# Fitting a minibinder to a patch of greasy and polar side chains

How does a small protein hold on to a surface where exposed leucine, isoleucine and aromatic side chains sit beside glutamates, amides and proline-rich loops? It has to cover the greasy parts closely without stranding the polar groups away from water or a partner. That was the problem posed by this site on a dinitrogenase iron-molybdenum cofactor biosynthesis domain-containing protein from Bacteroidota.

A script made swaps in a 65-residue minibinder, building each candidate on the best design so far, the current lead. Every structure and every effect on binding described here came from computation rather than experiment.

Target sequence: MKRKFAVPLENGVLCSHFGHCTQFAFIDTDGNTVLSETLATPPPHEPGILPLWLYGEQVTDIIAGGMGQHAQSILVQNGIKVHMGAPQKSAKALVEDCLNDILETGANQCDH

Starting binder: SLSPRARRDLRMAERYGPAAQPIINVLARRAAAGEDDEDDDDRAFSPAETREMTAAYLEMKRRQQ

Co-folded model of the target and the binder:
């Protein structure tokens, strides 16, 4: 089963500010095998643009610490699985935790 | 001087061209309904709004090829 994970990054680990991070890791997987990791610069911040960009990049999963309702609504409605409240680890470590069904998740840190 | 919303609309139209207009329209309708009062990014988009924005975004990408 092929998946494409998006992980917002700051200083090489999960960024707590989904909408304002400077870099994303895209990690392609097949089953439990990591196929590739690439780094991408997100588009300039505008309401709704970042989650639409992820959809256009054919992302299937996003791992986030916190996320606003604008972004979450677009992602979920477009069928992207959201892994919320994840710890500040590297993109590869988070994806491997997810593939092994041990990823820590919790409350949305950006929820009001 | 332009309002924050008007500046955003100009930025989007300038960056993405006329294909961005449906996204600008969704955001304008939300503002008219009072959903931009206090400018809270946490308000969810409806399924209809999301479909409209998504279709516009895909067209924007197509035109940038």
């Amino acid at each position: 089963m092929k998946r494409k994970f998006a992980v917002p990054l700051e200083n090489g680990v999960l960024c707590s500010h989904f909408g304002h991070c400077t870099q994303f890791a895209f990690i392609d997987t097949d089953g439990n095998t990591v196929l590739s990791e690439t780094l991408a610069t997100p588009p300039p911040h505008e309401p709704g643009i970042l989650p639409l960009w992820l959809y256009g990049e054919q992302v299937t999963d996003i791992i986030a610490g916190g996320m606003g309702q604008h972004a979450q609504s677009i992602l979920v409605q477009n069928g992207i699985k959201v892994h919320m409240g994840a710890p500040q680890k590297s993109a590869k470590a988070l994806v491997e935790d997810c593939l092994n069904d041990i990823l820590e998740t919790g409350a949305n840190q950006c929820d009001h | 001087s332009l309002s924050p919303r008007a500046r955003r609309d100009l930025r989007m139209a300038e960056r993405y061209g006329p294909a961005a207009q449906p996204i600008i329209n969704v955001l304008a309708r939300r503002a008219a309904a009072g959903e931009d009062d206090e400018d809270d990014d946490d308000r969810a988009f409806s399924p209809a709004e999301t479909r409209e924005m998504t279709a516009a975004y895909l067209e924007m990408k197509r035109r940038q090829q």

The starting binder had three helices. Helix 1 lay against target P44, E46, P47 and I49. Helix 2 reached target P47 and H70, and the loop after it met H70, S73, I74 and Q77. Helix 3 ran across the target's helical surface, including L52, W53, Y55, I74 and Q77.

## T50R

Binder T50, in helix 3, rested against target I74 and Q77 and hydrogen-bonded to Q77. The swap to arginine greatly weakened predicted affinity for the target.

The model could no longer place the residue with confidence. Threonine is short, and a long, charged side chain probably could not fit the same space beside a hydrophobic isoleucine. The starting design remained the lead.

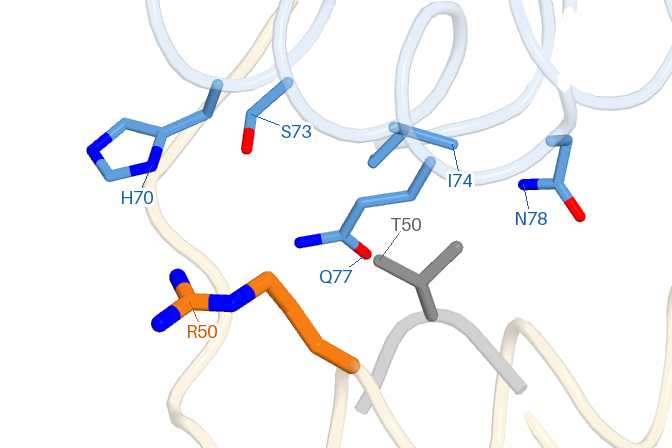
T50R beside target I74, Q77 and N78, with the old side chain in gray, the new one in orange and target residues in blue. Throughout, dashed lines are the polar contacts of just the one model drawn; the text follows the consensus of the predictions, so the two can differ.

## L27R

In helix 2, binder L27 lay against target P47. With arginine there, the candidate's modelled grip was looser than before, and the swap was dropped.

R27 still touched the proline and added a hydrogen bond to its backbone, but the binder's own P47 lost contact with target Q77. The new bond may not have repaid the cost of drawing a charge out of water and disturbing the fit elsewhere.

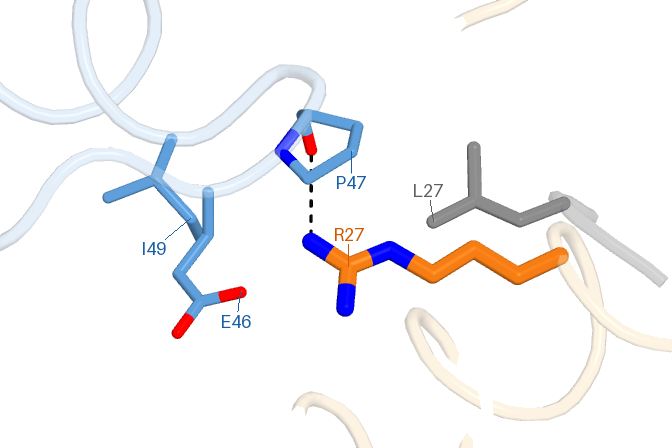
L27R with target E46, P47 and I49.

## R11V/R30V/R43Y/K61V

This candidate replaced four positive binder residues. R11 in helix 1 formed a salt bridge with target E46, while R30 in helix 2 and the backbone of loop residue R43 hydrogen-bonded to target H70. K61 in helix 3 engaged target G56 and E57. Predicted binding was probably indistinguishable from that of the current lead, which stayed in place.

The valines gave up nearly all those interactions. However, Y43 leaned on H70 and bonded to it backbone to backbone, binder D37 reached target H20, and binder D41 engaged target G68 and Q69. Gains in the loop may have offset the losses.

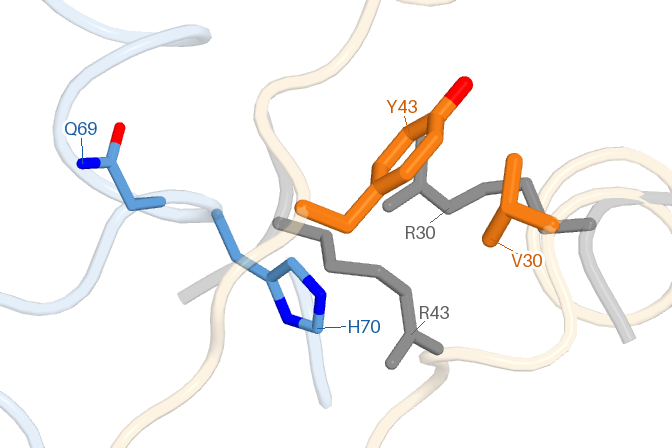
R43Y and R30V with target Q69 and H70.

## R15P

Binder R15, in helix 1, touched target P44 and paired with the charge of E46. In the proline variant, computed recognition of the target was far poorer than in the current lead.

No reliable bound arrangement emerged, and the swap was discarded. Proline cannot form the salt bridge and lacks the amide hydrogen that a helix normally uses, so it may have damaged both the contact and the structure behind it.

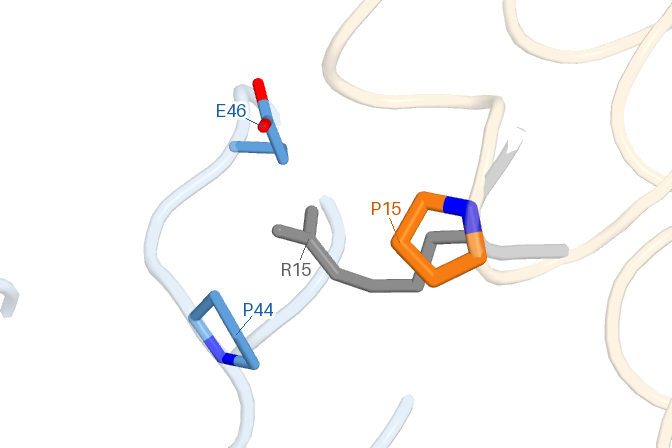
R15P laid onto the earlier design's pose, near target P44 and E46.

## A44I

Binder loop residue A44 only grazed target Q69 and S73. Per the model, binding moved downward after the swap to isoleucine, so alanine stayed.

I44 made only glancing contact with target Q69, H70 and S73, while binder P47 came away from target Q77. The extra bulk may have nudged the start of helix 3 without burying anything useful.

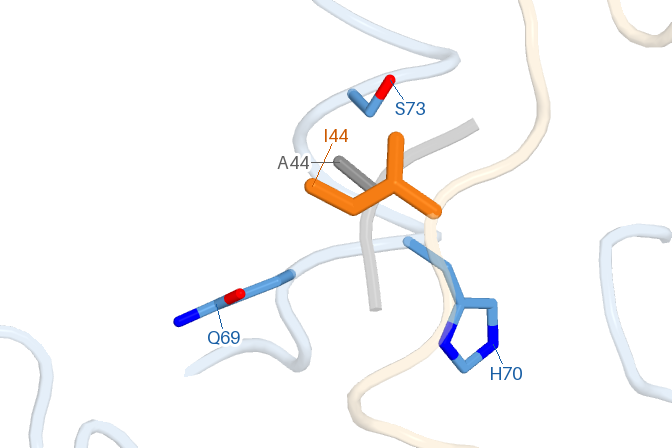
A44I alongside target Q69, H70 and S73.

## T50F

Here phenylalanine replaced binder T50, the helix 3 residue that met target I74 and Q77. This sharply weakened predicted affinity, and the lead was unchanged.

The ring's placement was uncertain. Phenylalanine is a reasonable chemical partner for isoleucine, so this result, together with the arginine one, suggested that size was the problem, although both swaps also removed threonine's hydroxyl.

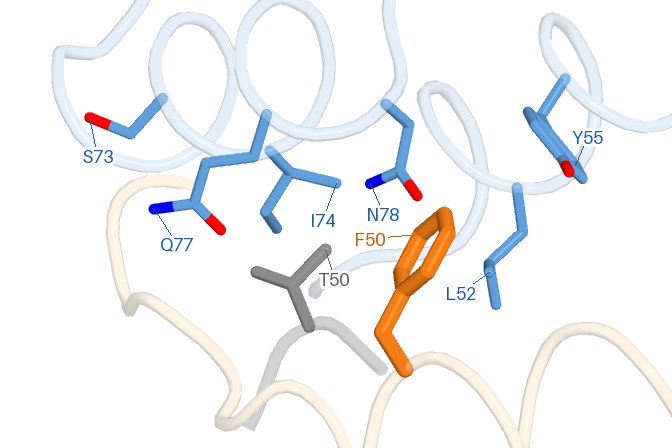
T50F among target L52, Y55, I74, Q77 and N78.

## R7E/R43G/T50I/T54I

Binder R7, in helix 1, had no lasting target contact, and the R43 backbone bonded to target H70. In helix 3, T50 met target I74 and Q77, while T54 touched Y55 and hydrogen-bonded to N78. With all four swapped, the predicted grip was far looser than before, and none was kept.

The model settled on no trustworthy pose. The isoleucines removed hydrogen-bonding groups and glycine may have loosened the loop, but the blame could not be assigned to any one swap.

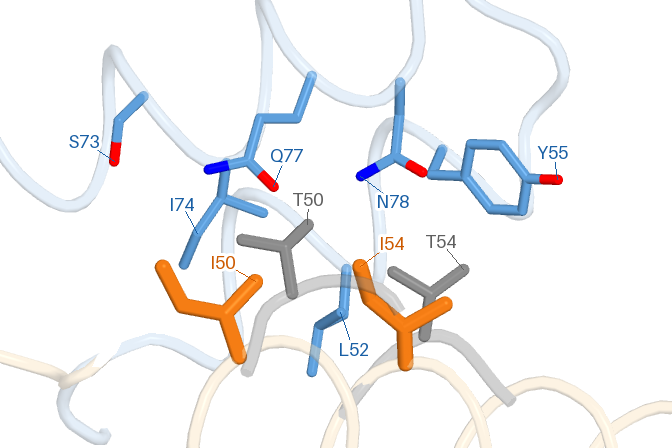
T50I and T54I with target Y55, I74, Q77 and N78.

## M12N

Binder M12, in helix 1, nestled against target E46 and I49. The asparagine candidate was flagged by the model as probably looser than the current lead, and was set aside.

Its contacts could not be read reliably. Asparagine is shorter and more polar than methionine, and it likely made a poor cover for the hydrocarbon side chain of I49.

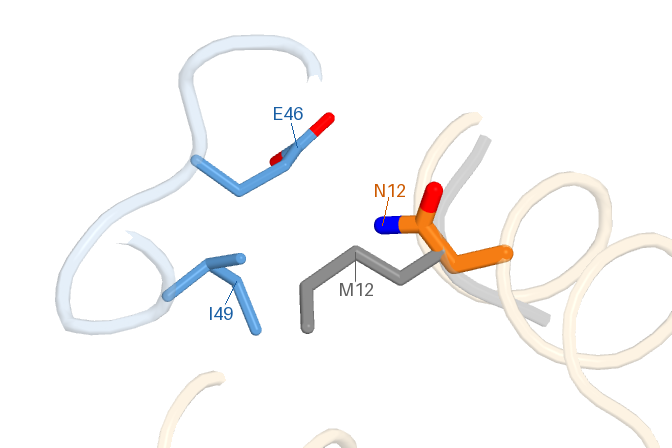
M12N near target E46 and I49.

## D41F/P47N/T50Q/T54Q

Binder loop residue D41 brushed target G68 and Q69. In helix 3, binder P47 and T50 both met target Q77, with T50 also on I74, and T54 met Y55 and N78. After these four swaps, predicted recognition was much poorer than in the current lead, which was retained.

There was no dependable pose to interpret. Replacing three compact residues along one helix face may have spoiled a close fit, though the new phenylalanine could also have contributed.

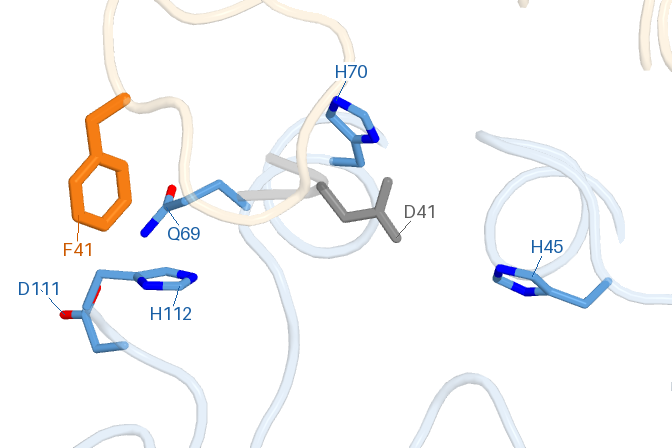
D41F laid onto the earlier design's pose, with target H45, Q69, H70, D111 and H112.

## D42S/F45K/M53N/Y57M

In the binder loop, D42 skimmed target Q69 and H70, while F45 lay on H70 and I74 and bonded through its backbone to S73 and Q77. In helix 3, M53 and Y57 covered target L52, and Y57 also touched W53. Modelled binding fell steeply after the four swaps, and the candidate was rejected.

None of the new residues could be placed with confidence. Losing two aromatic rings while adding lysine and asparagine plausibly left the target's greasy surface without a matching partner.

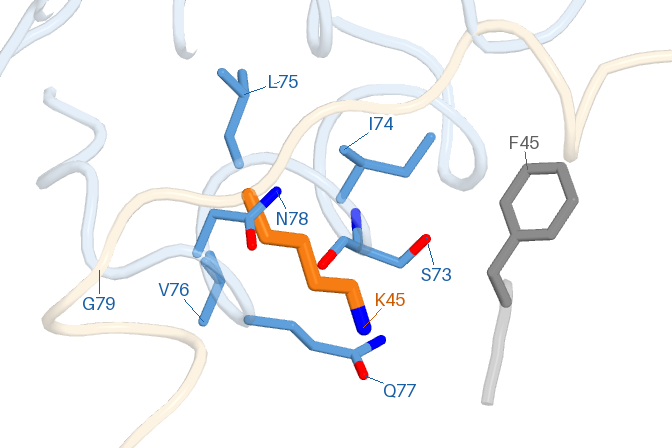
F45K laid onto the earlier design's pose, beside target S73, I74 and Q77.

## F45Y

This swap added a hydroxyl to binder F45, the loop ring resting on target H70 and I74. It improved predicted affinity, and the candidate became the current lead.

Y45 kept the same packing and the same backbone hydrogen bonds to target S73 and Q77, so the contacts did not explain the gain. A ring with a polar tip may simply have suited a partly exposed spot.

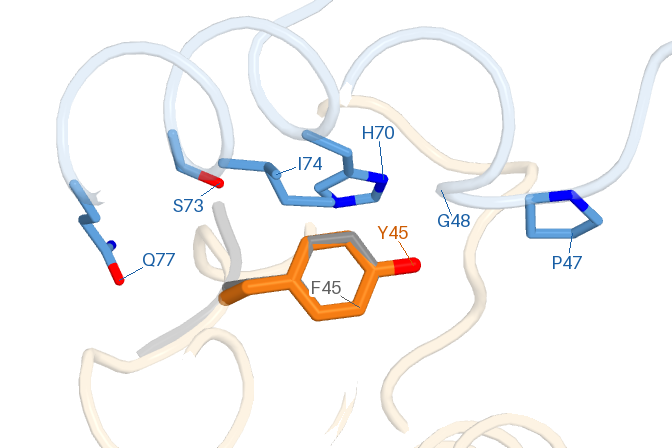
F45Y with target P47, G48, H70, S73, I74 and Q77.

## E14P/R15K/D37E/Y45F

In the new lead's helix 1, E14 had no stable target partner, and R15 engaged target P44 and E46. In its loop, D37 touched target P47, and Y45 covered H70 and I74. The candidate's computed grip was much looser than before, so the F45Y design stayed ahead.

K15 kept P44 but lost the salt bridge, E37 let go of the target, and F45 held its contacts and added target G48. Elsewhere, binder R8, M12 and R43 lost their links to target P47, I49 and H70, respectively. P14 may have distorted helix 1, and the earlier tyrosine gain was undone, but these effects could not be separated.

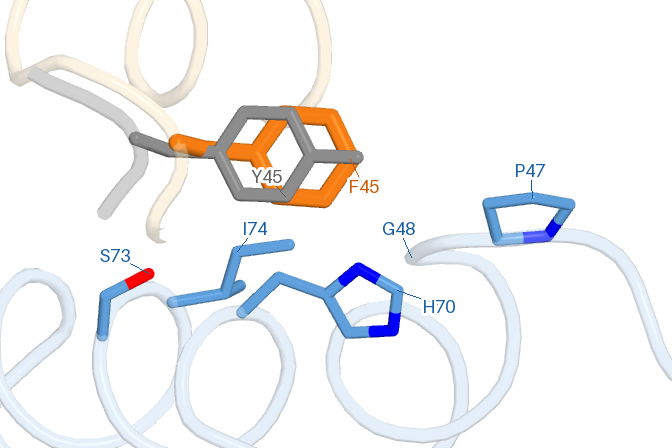
Y45F with target P47, G48, H70, S73 and I74.

## A44H

In the current lead, binder loop residue A44 sat against target Q69. The histidine candidate was predicted to be probably far looser, and it went no further.

H44 touched both Q69 and S73, yet binder P47 again lost target Q77, as it had with isoleucine. That shared loss suggested that bulk at position 44 unsettles the neighboring helix, even when it adds local contact.

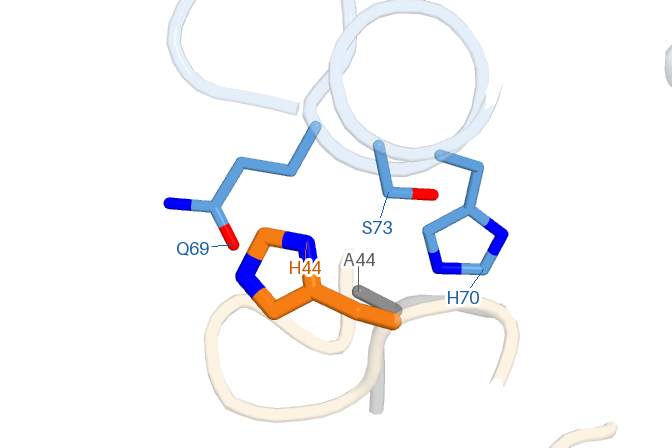
A44H beside target Q69, H70 and S73.

## D42G

Binder loop residue D42 now hydrogen-bonded through its backbone to target Q69. In the glycine variant, modelled recognition improved over the current lead, and D42G was carried forward with F45Y.

G42 only brushed Q69 and H70, so direct contacts did not account for the result. Glycine may have allowed a more comfortable backbone turn, or removing a charge may have eased repulsion within this very acidic loop.

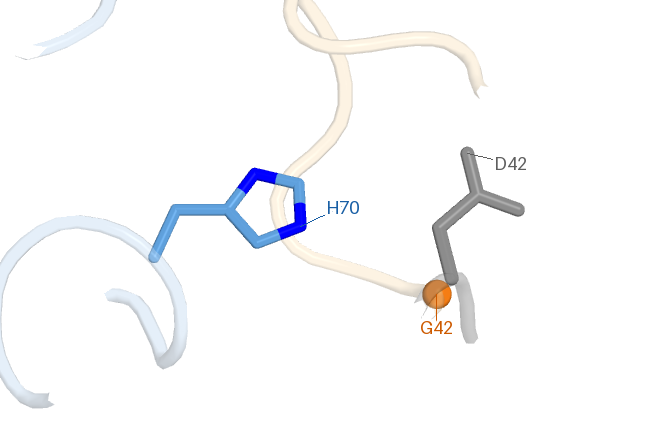
D42G near target H70.

## D37P/D39E/A44P/T50V

In the binder loop, D37 touched target P47, the D39 backbone bonded to H70, and A44 lightly met Q69, H70 and S73. Binder T50 still held target I74 and Q77. Per the model, binding moved upward with these four swaps, and all joined the lead.

V50 preserved the packing without the hydrogen bond, and binder M53 gained contact with target I74. E39 kept the backbone bond, while both prolines made only faint contact. Valine is close to threonine in size and shape, and prolines can stiffen a loop, so either might have helped. No swap was tested alone.

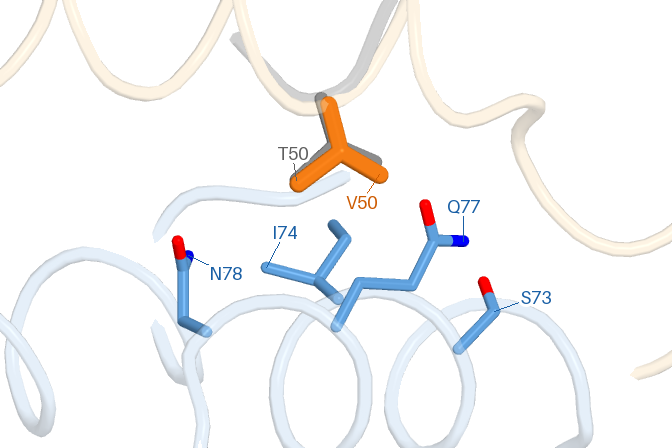
T50V with target S73, I74, Q77 and N78.

## L58M

Binder L58, in helix 3, leaned on target Y55. Swapping it for methionine left predicted affinity about as it was, and the lead kept leucine.

M58 touched the same tyrosine. Apparently either medium-sized hydrophobic side chain could cover that ring.

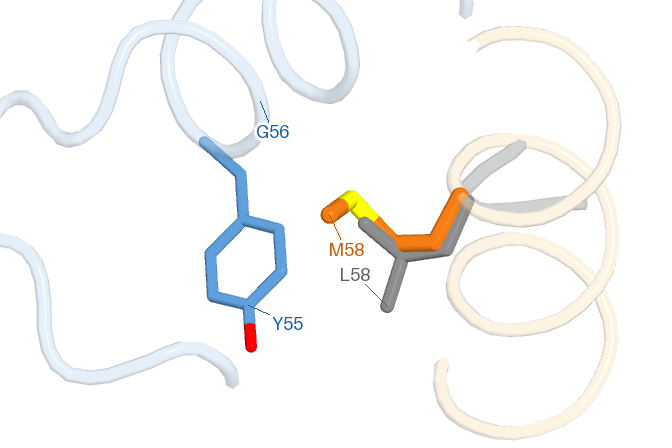
L58M next to target Y55 and G56.

## E39S

Binder loop residue E39 used its backbone to hydrogen-bond to target H70. With serine in its place, the predicted grip was far looser than before, so glutamate stayed.

The bound geometry became uncertain. Serine has the same backbone groups, so that bond alone did not explain the drop. Since both aspartate and glutamate had served in leads, an acidic side chain may have helped to position the loop.

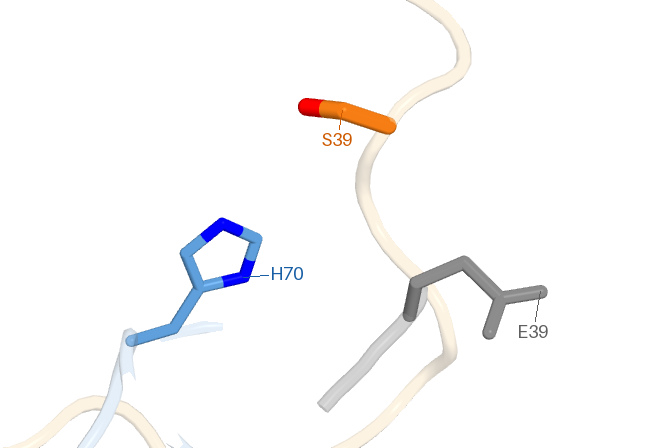
E39S laid onto the earlier design's pose, near target H70.

## A48E

Binder A48, in helix 3, made no persistent contact with the target. The model rated the glutamate candidate as probably indistinguishable from the current lead, and it was not adopted.

E48 found no target partner either. Its charge most likely stayed in water, where it had little influence on the interface.

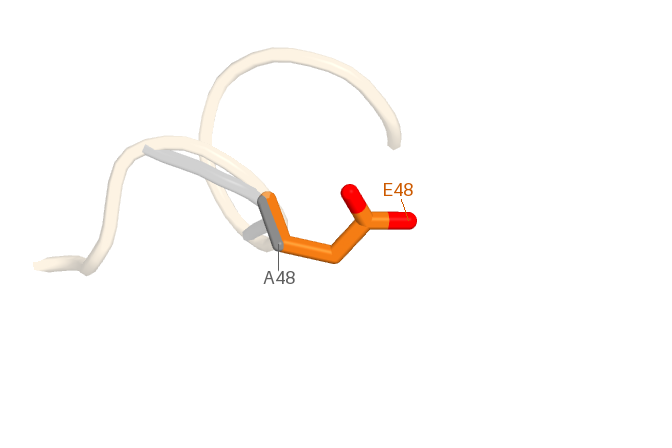
A48E, with no target residue close enough to be drawn.

## The final design

The best design carried D37P/D39E/D42G/A44P/F45Y/T50V. Its predicted binding was far better than that of the starting design, and its interface was modelled with confidence.

Final binder: SLSPRARRDLRMAERYGPAAQPIINVLARRAAAGEDPEEDDGRPYSPAEVREMTAAYLEMKRRQQ

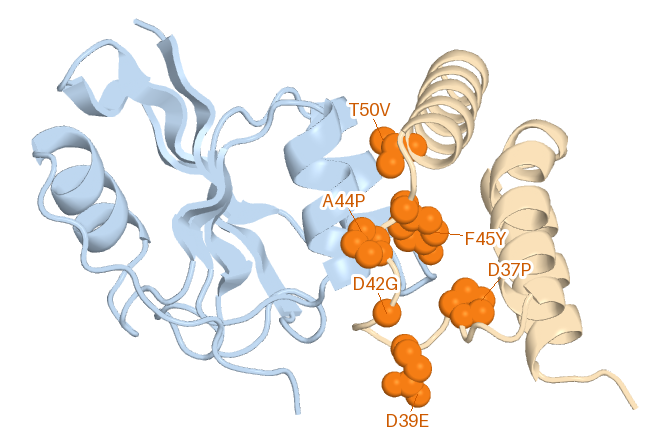
The final complex, with the target in pale blue, the binder in pale orange and side chains that differ from the start as orange spheres.

## What this target wants from a binder

The predictions favored a close hydrophobic cover over the target's helices. Binder Y45 lay on target H70 and I74, with tyrosine preferred to phenylalanine. Binder M53, Y57 and L58 covered target L52, W53 and Y55 between them, and T54 added a hydrogen bond to N78. Position 50, against target I74 and Q77, suited compact threonine or valine, whereas arginine and phenylalanine were heavily penalized. Position 58 accepted leucine or methionine.

Around target P44 to I49, the model preferred hydrophobic binder residues at 12 and 27 to the polar replacements tried, and arginine to proline at 15. The salt bridges from binder R11 and K61 looked more negotiable, though they were removed only in a candidate that gained other contacts.

Along target Q69 and H70, the binder loop worked largely through its backbone. The predictions favored an acidic residue at 39, glycine at 42 and a small residue at 44, with prolines at 37 and 44 supported only as part of a group. They argued against bulk at 44 or 50, proline within helix 1, and polar replacements for the side chains that cover the target's greasy surface.